# A helical minibinder against the exodeoxyribonuclease 7 small subunit

A lone tyrosine marks the site on this target, the exodeoxyribonuclease 7 small subunit of Mesorhizobium japonicum. It sits on a helical surface where hydrophobic side chains are bordered by acidic ones.

Target sequence: MAGETNEDVKAMSFEQALDALEKIVDDLERGDVPLDQSIRIYERGEALKAHCDRLLKAAEDKVEKIRLSRDGKPVGTEPLDAD

Starting binder: NLVERMKKEIKREYEEKLQSLSERMKKSGGGSSKLYKQIARLIKIKKRFAIIYVKLMEKLEEQ

Structure prediction before any mutation:
């Protein structure tokens, strides 16, 4: 149907977006897609990549904050100024 | 040439990212294994995608 809308990317899970990006990469690596179409497919790939980056960054930030708030103490400190 | 040098630099950059990730996984003692596997997969796909960009720019210059 309307396969060119990138707004559907915002609703994808990380795995969905990564699977879609990998398929785009597979298609473009074969080199049998005309240049005009390749550019359009590449632009969708950029949107998918950016979405993956956002989701991963958010997940990494949450994990780091949970570790710090749960425990609150330094791990493996070598004190220069341990106070 | 320039294009081949760009591809080689991209491959090196992403291989360094994978190396750094591997060291982080060792420090965590295997915890968060699912997250690190997802990061590794993304890094590998992003490397391939970056090389595609270089190839597309080369083709556009031929037009």
């Amino acid at each position: 149907m309307a396969g060119e809308t990138n707004e559907d990317v915002k609703a994808m899970s990380f795995e969905q977006a990564l699977d879609a990006l990998e398929k785009i990469v597979d298609d473009l690596e074969r080199g049998d897609v005309p240049l005009d179409q390749s550019i359009r497919i590449y632009e969708r790939g950029e949107a998918l990549k950016a979405h993956c980056d956002r989701l991963l960054k958010a997940a990494e930030d949450k994990v780091e904050k949970i570790r710090l708030s749960r425990d609150g103490k330094p791990v493996g400190t070598e004190p220069l100024d341990a106070d | 040439n320039l294009v081949e040098r760009m591809k080689k630099e991209i491959k090196r950059e992403y291989e360094e990212k994978l190396q750094s990730l591997s060291e982080r996984m060792k420090k965590s003692g295997g915890g968060s294994s699912k997250l690190y596997k997802q990061i590794a997969r993304l890094i590998k796909i992003k490397k391939r995608f970056a090389i595609i960009y270089v190839k597309l720019m080369e083709k556009l210059e031929e037009q």

The 63-residue binder, the first lead, lays its second helix along this surface, placing its Phe49 against that tyrosine, Tyr42. All structures and binding effects here are computed estimates that await experimental confirmation.

## R24E + F49M + L56W

R24E + F49M + L56W is likely a setback for binding. Glu24, on the binder's first helix, loses arginine's salt bridge to target Glu60. Met49 gives up the phenyl ring's contacts with target Val25 and Lys49, and the wider reach of binder Trp56 apparently does not compensate.

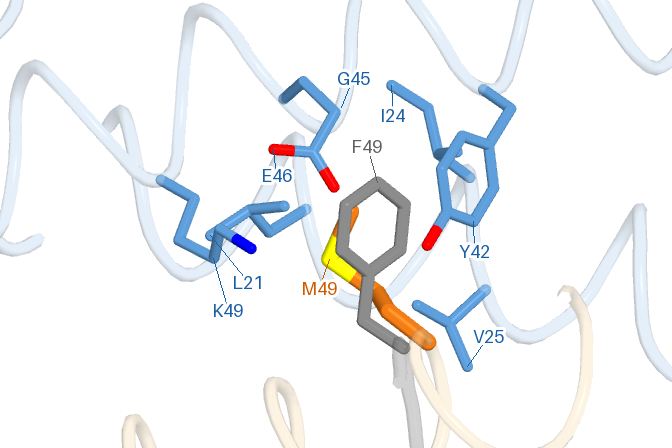
F49M near target Leu21, Val25 and Tyr42, with the old side chain gray, the new one orange and target residues blue. Here and below, any dashes link polar atoms that lie close in one sampled model; some don't hold up in repeat predictions, and the text doesn't count them.

## I45T + Y53G

Predicted binding after I45T + Y53G is on par with the current lead's. Thr45, midway along the binding helix, keeps isoleucine's contacts with target Leu18, Leu21 and Glu22. Gly53 hardly reaches target Tyr42, but binder Phe49 gains a backbone hydrogen bond to it and Ile52 settles against it, perhaps offsetting the lost ring.

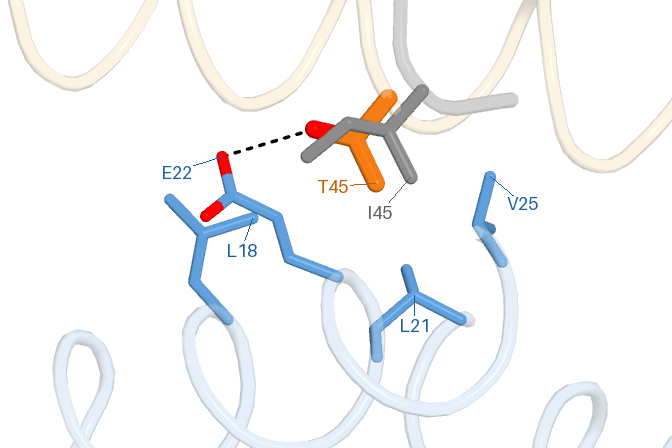
I45T beside target Leu18, Leu21, Glu22 and Val25.

## G31M + Y53G

With G31M + Y53G, modeled binding holds steady. Met31, in the binder's loop, only grazes target Arg70. The same contacts form around target Tyr42, suggesting that the binder's tyrosine is dispensable.

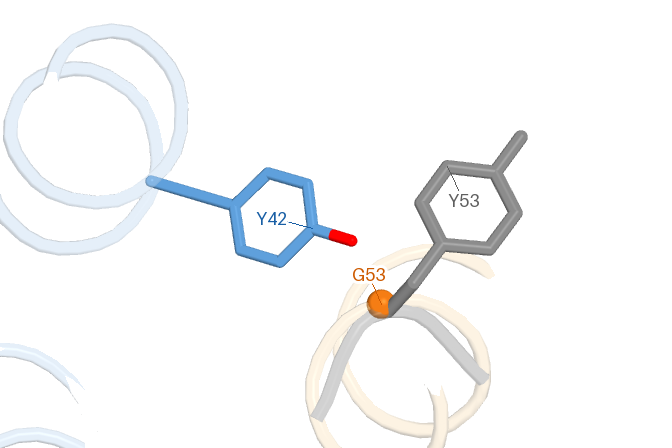
Y53G beside target Tyr42.

## L35F + L42E + R48Y

Modeled next is L35F + L42E + R48Y, which appears to impair binding severely. No reliable placement emerges, so the new contacts are unknown. Binder Leu35 was marginal, but Leu42 rested on target Phe14, Leu18 and Cys52, a poor setting for a carboxylate, and Arg48 paired with target Glu22, Asp26 and Glu29.

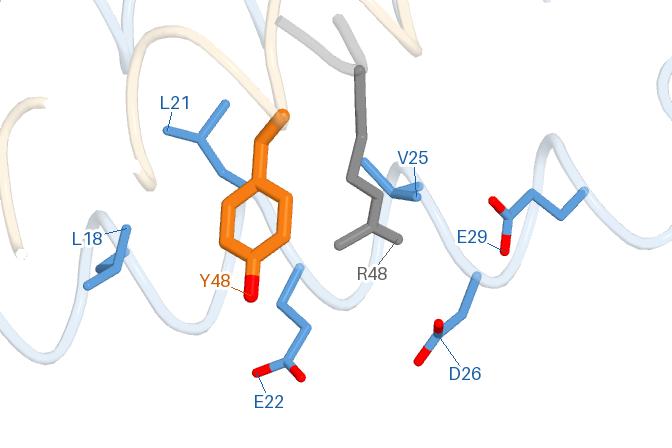
R48Y with target Glu22, Val25, Asp26 and Glu29.

## I45M + R48N

If you make I45M + R48N, predicted binding drops sharply. Met45 loses target Leu18, while the short, neutral Asn48 keeps only target Val25. The missing salt bridges are a plausible cause, though neither swap is tested alone.

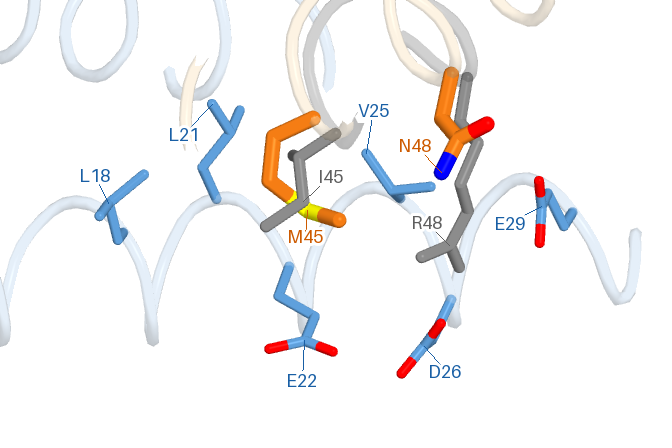
I45M + R48N near target Leu18, Glu22, Asp26 and Glu29.

## I45V + L56K + L60I

I45V + L56K + L60I probably weakens binding. Val45 preserves isoleucine's contacts, which points suspicion toward the helix's far end. There, charged Lys56 gives up leucine's packing on target Tyr42, and Ile60 loses hold of target Leu35 and Ile39.

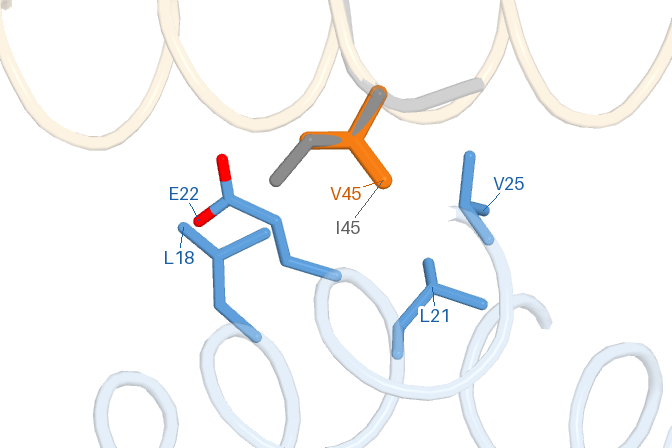
I45V beside target Leu18, Leu21, Glu22 and Val25.

## Q38L + R41M + I45N

Expected binding after Q38L + R41M + I45N is far worse than the current lead's, and the binder docks differently. Leu38 leaves target Phe14, Met41 loses arginine's salt bridges to target Asp19 and Glu22, and Asn45 moves from the target's Leu18 and Leu21 to Phe14. The rearrangement obscures each swap's share.

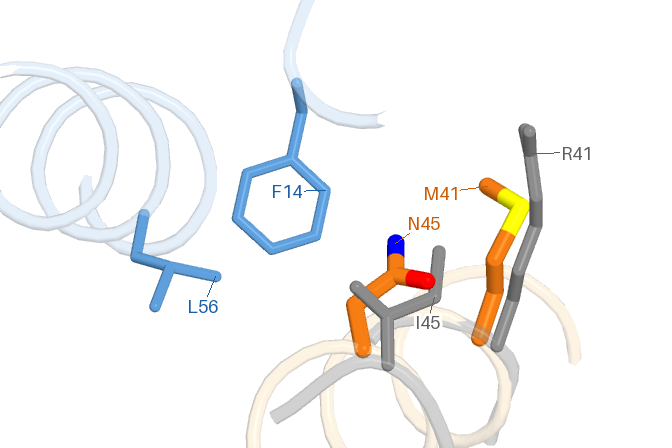
I45N and R41M with target Phe14 and Leu56, the old binder laid onto the new pose.

## R41Y + K46F

With R41Y + K46F, computed binding deteriorates. Tyr41 replaces its salt bridges with a hydrogen bond to target Glu22, and Phe46 packs more widely but cannot pair with target Asp53. Added packing seems a poor trade for positive charge on this acidic surface.

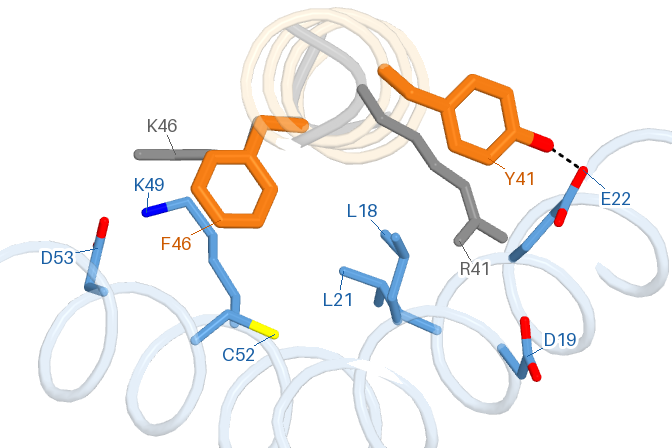
R41Y + K46F near target Asp19, Glu22, Lys49 and Asp53.

## I39K + Y53G

The next variant, I39K + Y53G, appears in the model to enhance binding. Lys39, early in the binding helix, still lies against target Leu56 and adds a salt bridge to target Glu60. Gly53 brings the familiar changes around target Tyr42. Both earlier Y53G variants were neutral, so lysine is the likelier source of the gain. Both swaps enter the current lead.

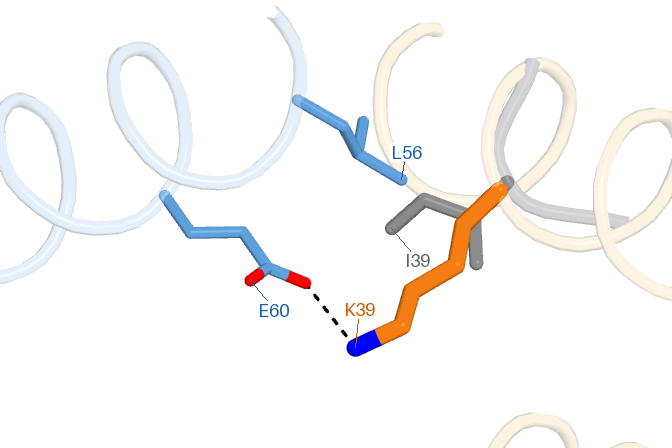
I39K beside target Leu56 and Glu60.

## L35N + Q38F + F49W

Make L35N + Q38F + F49W, and predicted binding falls steeply. Asn35 loses leucine's packing on target Leu56 and Glu60, and Phe38 forfeits glutamine's hydrogen bond to target Glu15. Trp49 newly reaches target Ile24 and Leu28 and hydrogen-bonds to Glu46, but loses target Lys49 and the backbone bond to Tyr42. A broader footprint need not mean a better fit.

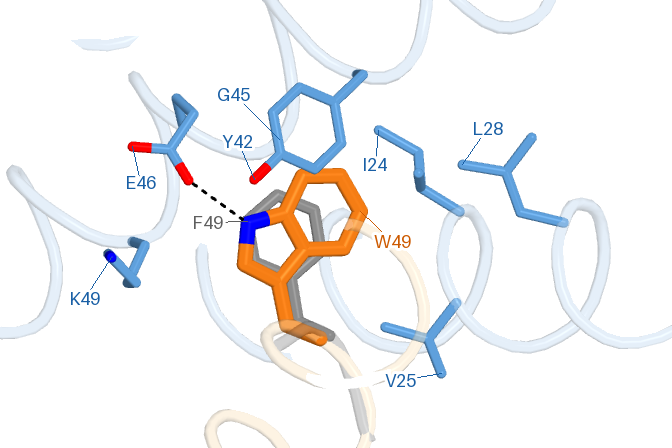
F49W among target Ile24, Leu28, Tyr42 and Glu46.

## R41L + R48Y

R41L + R48Y is likely a step backward in binding. Leu41 retains only target Leu18, and Tyr48 merely brushes target Val25 and Glu29. Neither can balance the acids from target Glu15 to Glu29, where the arginines formed salt bridges, which may explain the decline.

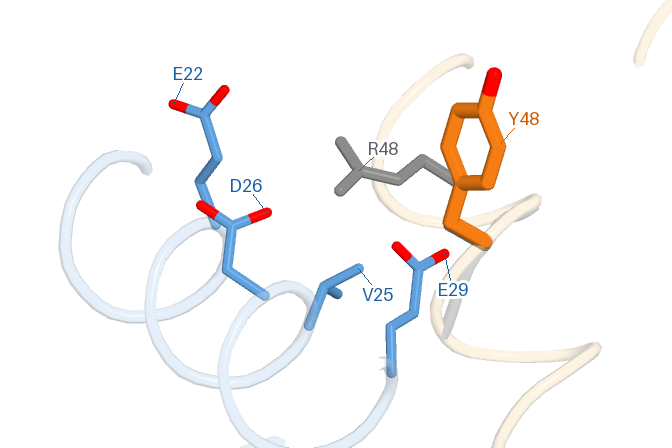
R48Y beside target Glu22, Val25, Asp26 and Glu29.

## K7I + S32F + I52T

Predicted binding after K7I + S32F + I52T is better than the current lead's. Binder position 7, on the first helix, stays off the target. Phe32 gives the loop a hydrophobic contact with target Val63 that serine lacked. Thr52 keeps only target Leu28, releasing Val25, Glu29 and Tyr42, while binder Leu56 gains target Ile39. The loop contact is an appealing explanation, but no swap is isolated. All three carry forward.

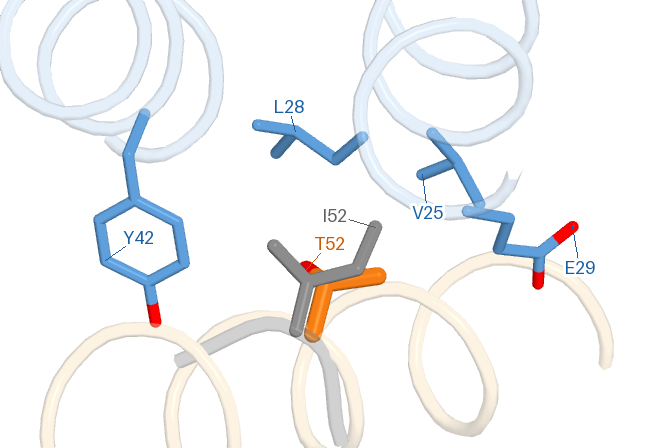
I52T near target Val25, Leu28, Glu29 and Tyr42.

## K17Y + R24H

With K17Y + R24H, modeled binding suffers badly. On the binder's first helix, Tyr17 loses lysine's salt bridge to target Asp83. His24 skims target Glu64 and Arg67, replacing an arginine that no longer had a stable partner. These small contact changes do not explain so large a drop.

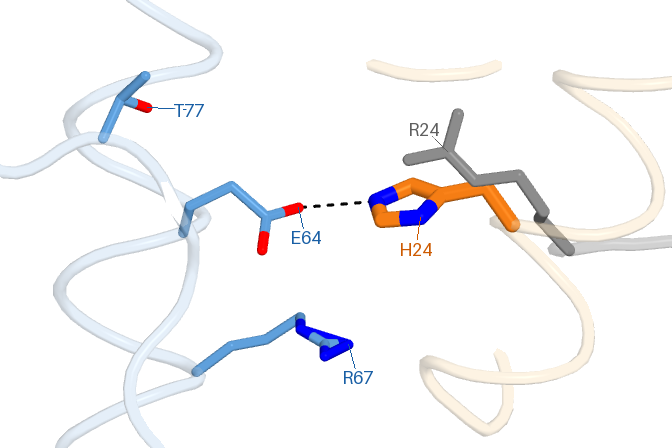
R24H near target Glu64, Arg67 and Thr77.

## I43F + G53M

Modeling I43F + G53M suggests that it impairs binding. Binder position 43 stays off the target. Met53 regains packing on target Tyr42 and adds a backbone hydrogen bond, but binder Leu56 and Leu60 both lose target Ile39. The end of the helix may be seated less well.

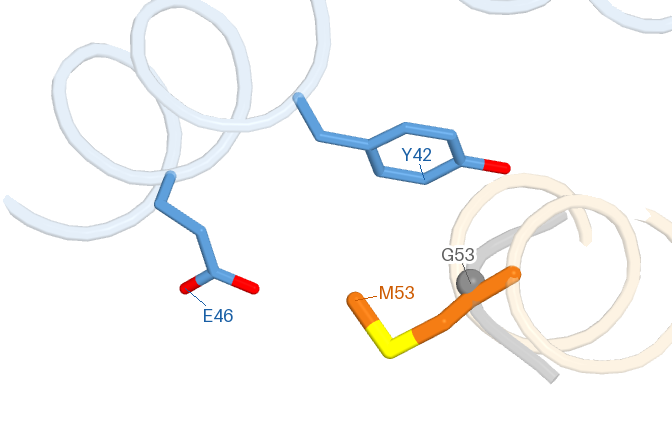
G53M beside target Tyr42 and Glu46.

## F49M + Q63M

If you make F49M + Q63M, expected binding goes down. The binder's terminal Met63 touches target Leu35 as glutamine did. Met49 loses target Lys49, and binder Leu42 slips off target Phe14. Both F49M variants fare worse, hinting that a rigid ring suits this spot better than a flexible chain.

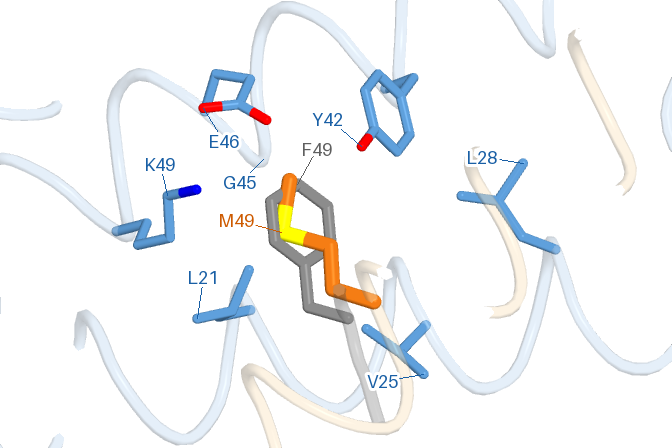
F49M among target Leu21, Val25, Tyr42 and Lys49.

## K17Q + L42K + R48K

K17Q + L42K + R48K is likely a major setback for binding. Gln17 loses target Asp83. Lys42 pairs with target Asp53 but brings charge beside the hydrophobic Phe14 and Leu18. Lys48, though still positive, keeps target Val25 and none of the salt bridges, perhaps because it lacks arginine's broad guanidinium group.

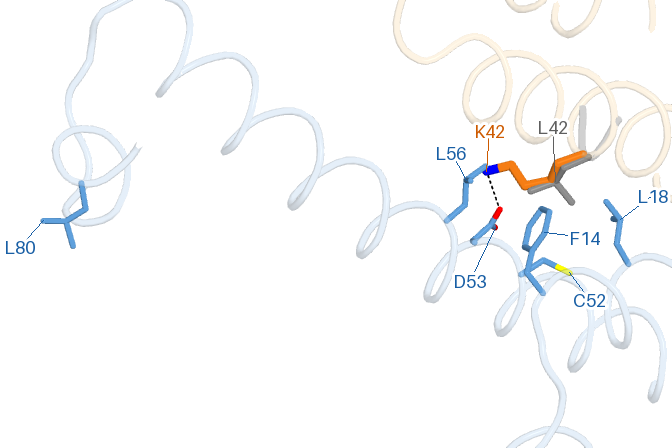
L42K near target Phe14, Leu18, Cys52 and Asp53.

## K17R + F32Y

Computed binding after K17R + F32Y matches the current lead's. Tyr32 keeps an aromatic ring on target Val63. Arg17 is scarcely in touch with target Asp83, so that salt bridge looks expendable, although positive charge there may still matter.

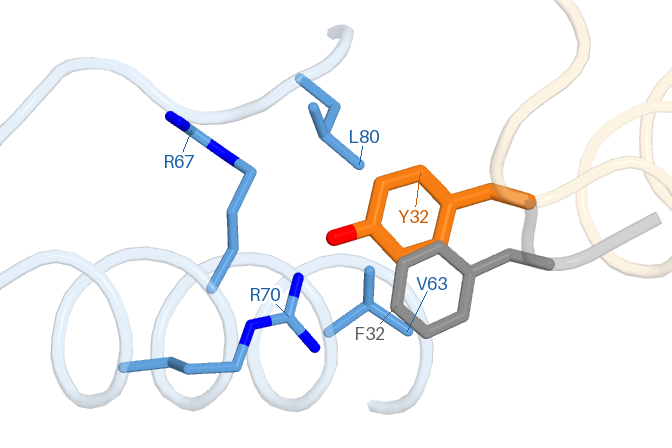
F32Y near target Val63, Arg67, Arg70 and Leu80.

## R41K + L60F

With R41K + L60F, predicted binding is essentially unchanged. Lys41 stays on target Leu18 without arginine's salt bridges to Glu15, Asp19 and Glu22, and Phe60 keeps target Ile39 but not Leu35. Positive charge at binder position 41 may count for more than exact pairing.

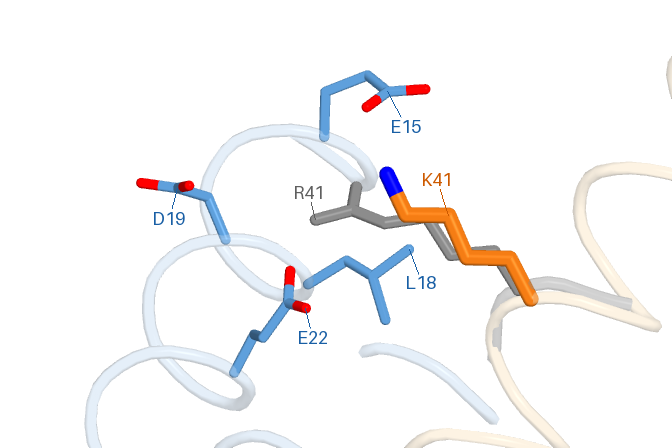
R41K beside target Glu15, Leu18, Asp19 and Glu22.

## The final design

The best design combines K7I + S32F + I39K + I52T + Y53G. It is predicted to bind far better than the start, with a confidently modeled interface.

Final sequence: NLVERMIKEIKREYEEKLQSLSERMKKSGGGFSKLYKQKARLIKIKKRFAITGVKLMEKLEEQ

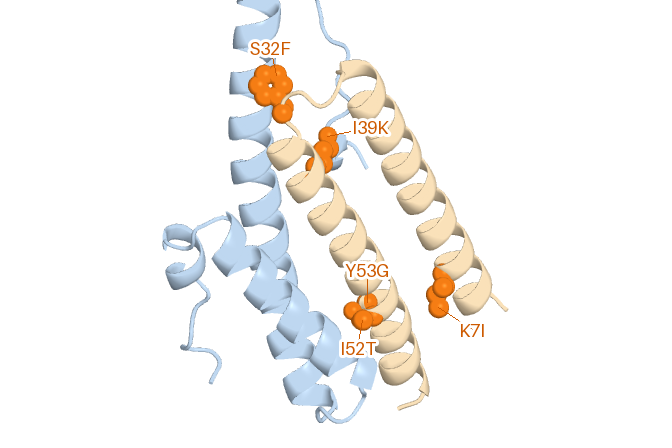
The final complex, with the target pale blue, the binder pale orange and side chains that differ from the start as orange spheres.

## What this target wants

The predictions favor a helix with a hydrophobic face edged by positive charge, though combined swaps make each assignment an inference. The binder's core is Leu42 on target Phe14, Leu18 and Cys52, a beta-branched residue at 45 on target Leu18 and Leu21, and Phe49 between target Val25 and Tyr42. Binder Leu56 and a hydrophobic residue at 60 cover target Ile39, an aromatic at 32 meets target Val63, and positions 52 and 53 can be small.

Along the edges, the models prefer binder Arg48 facing target Glu22, Asp26 and Glu29, arginine or lysine at 41, Lys39 against target Glu60, and Lys46 against target Asp53. Binder position 17 is best left positive.

The predictions argue against charge at binder positions 42 and 56, neutral residues at 41, and any of the tested replacements for Arg48 or Phe49.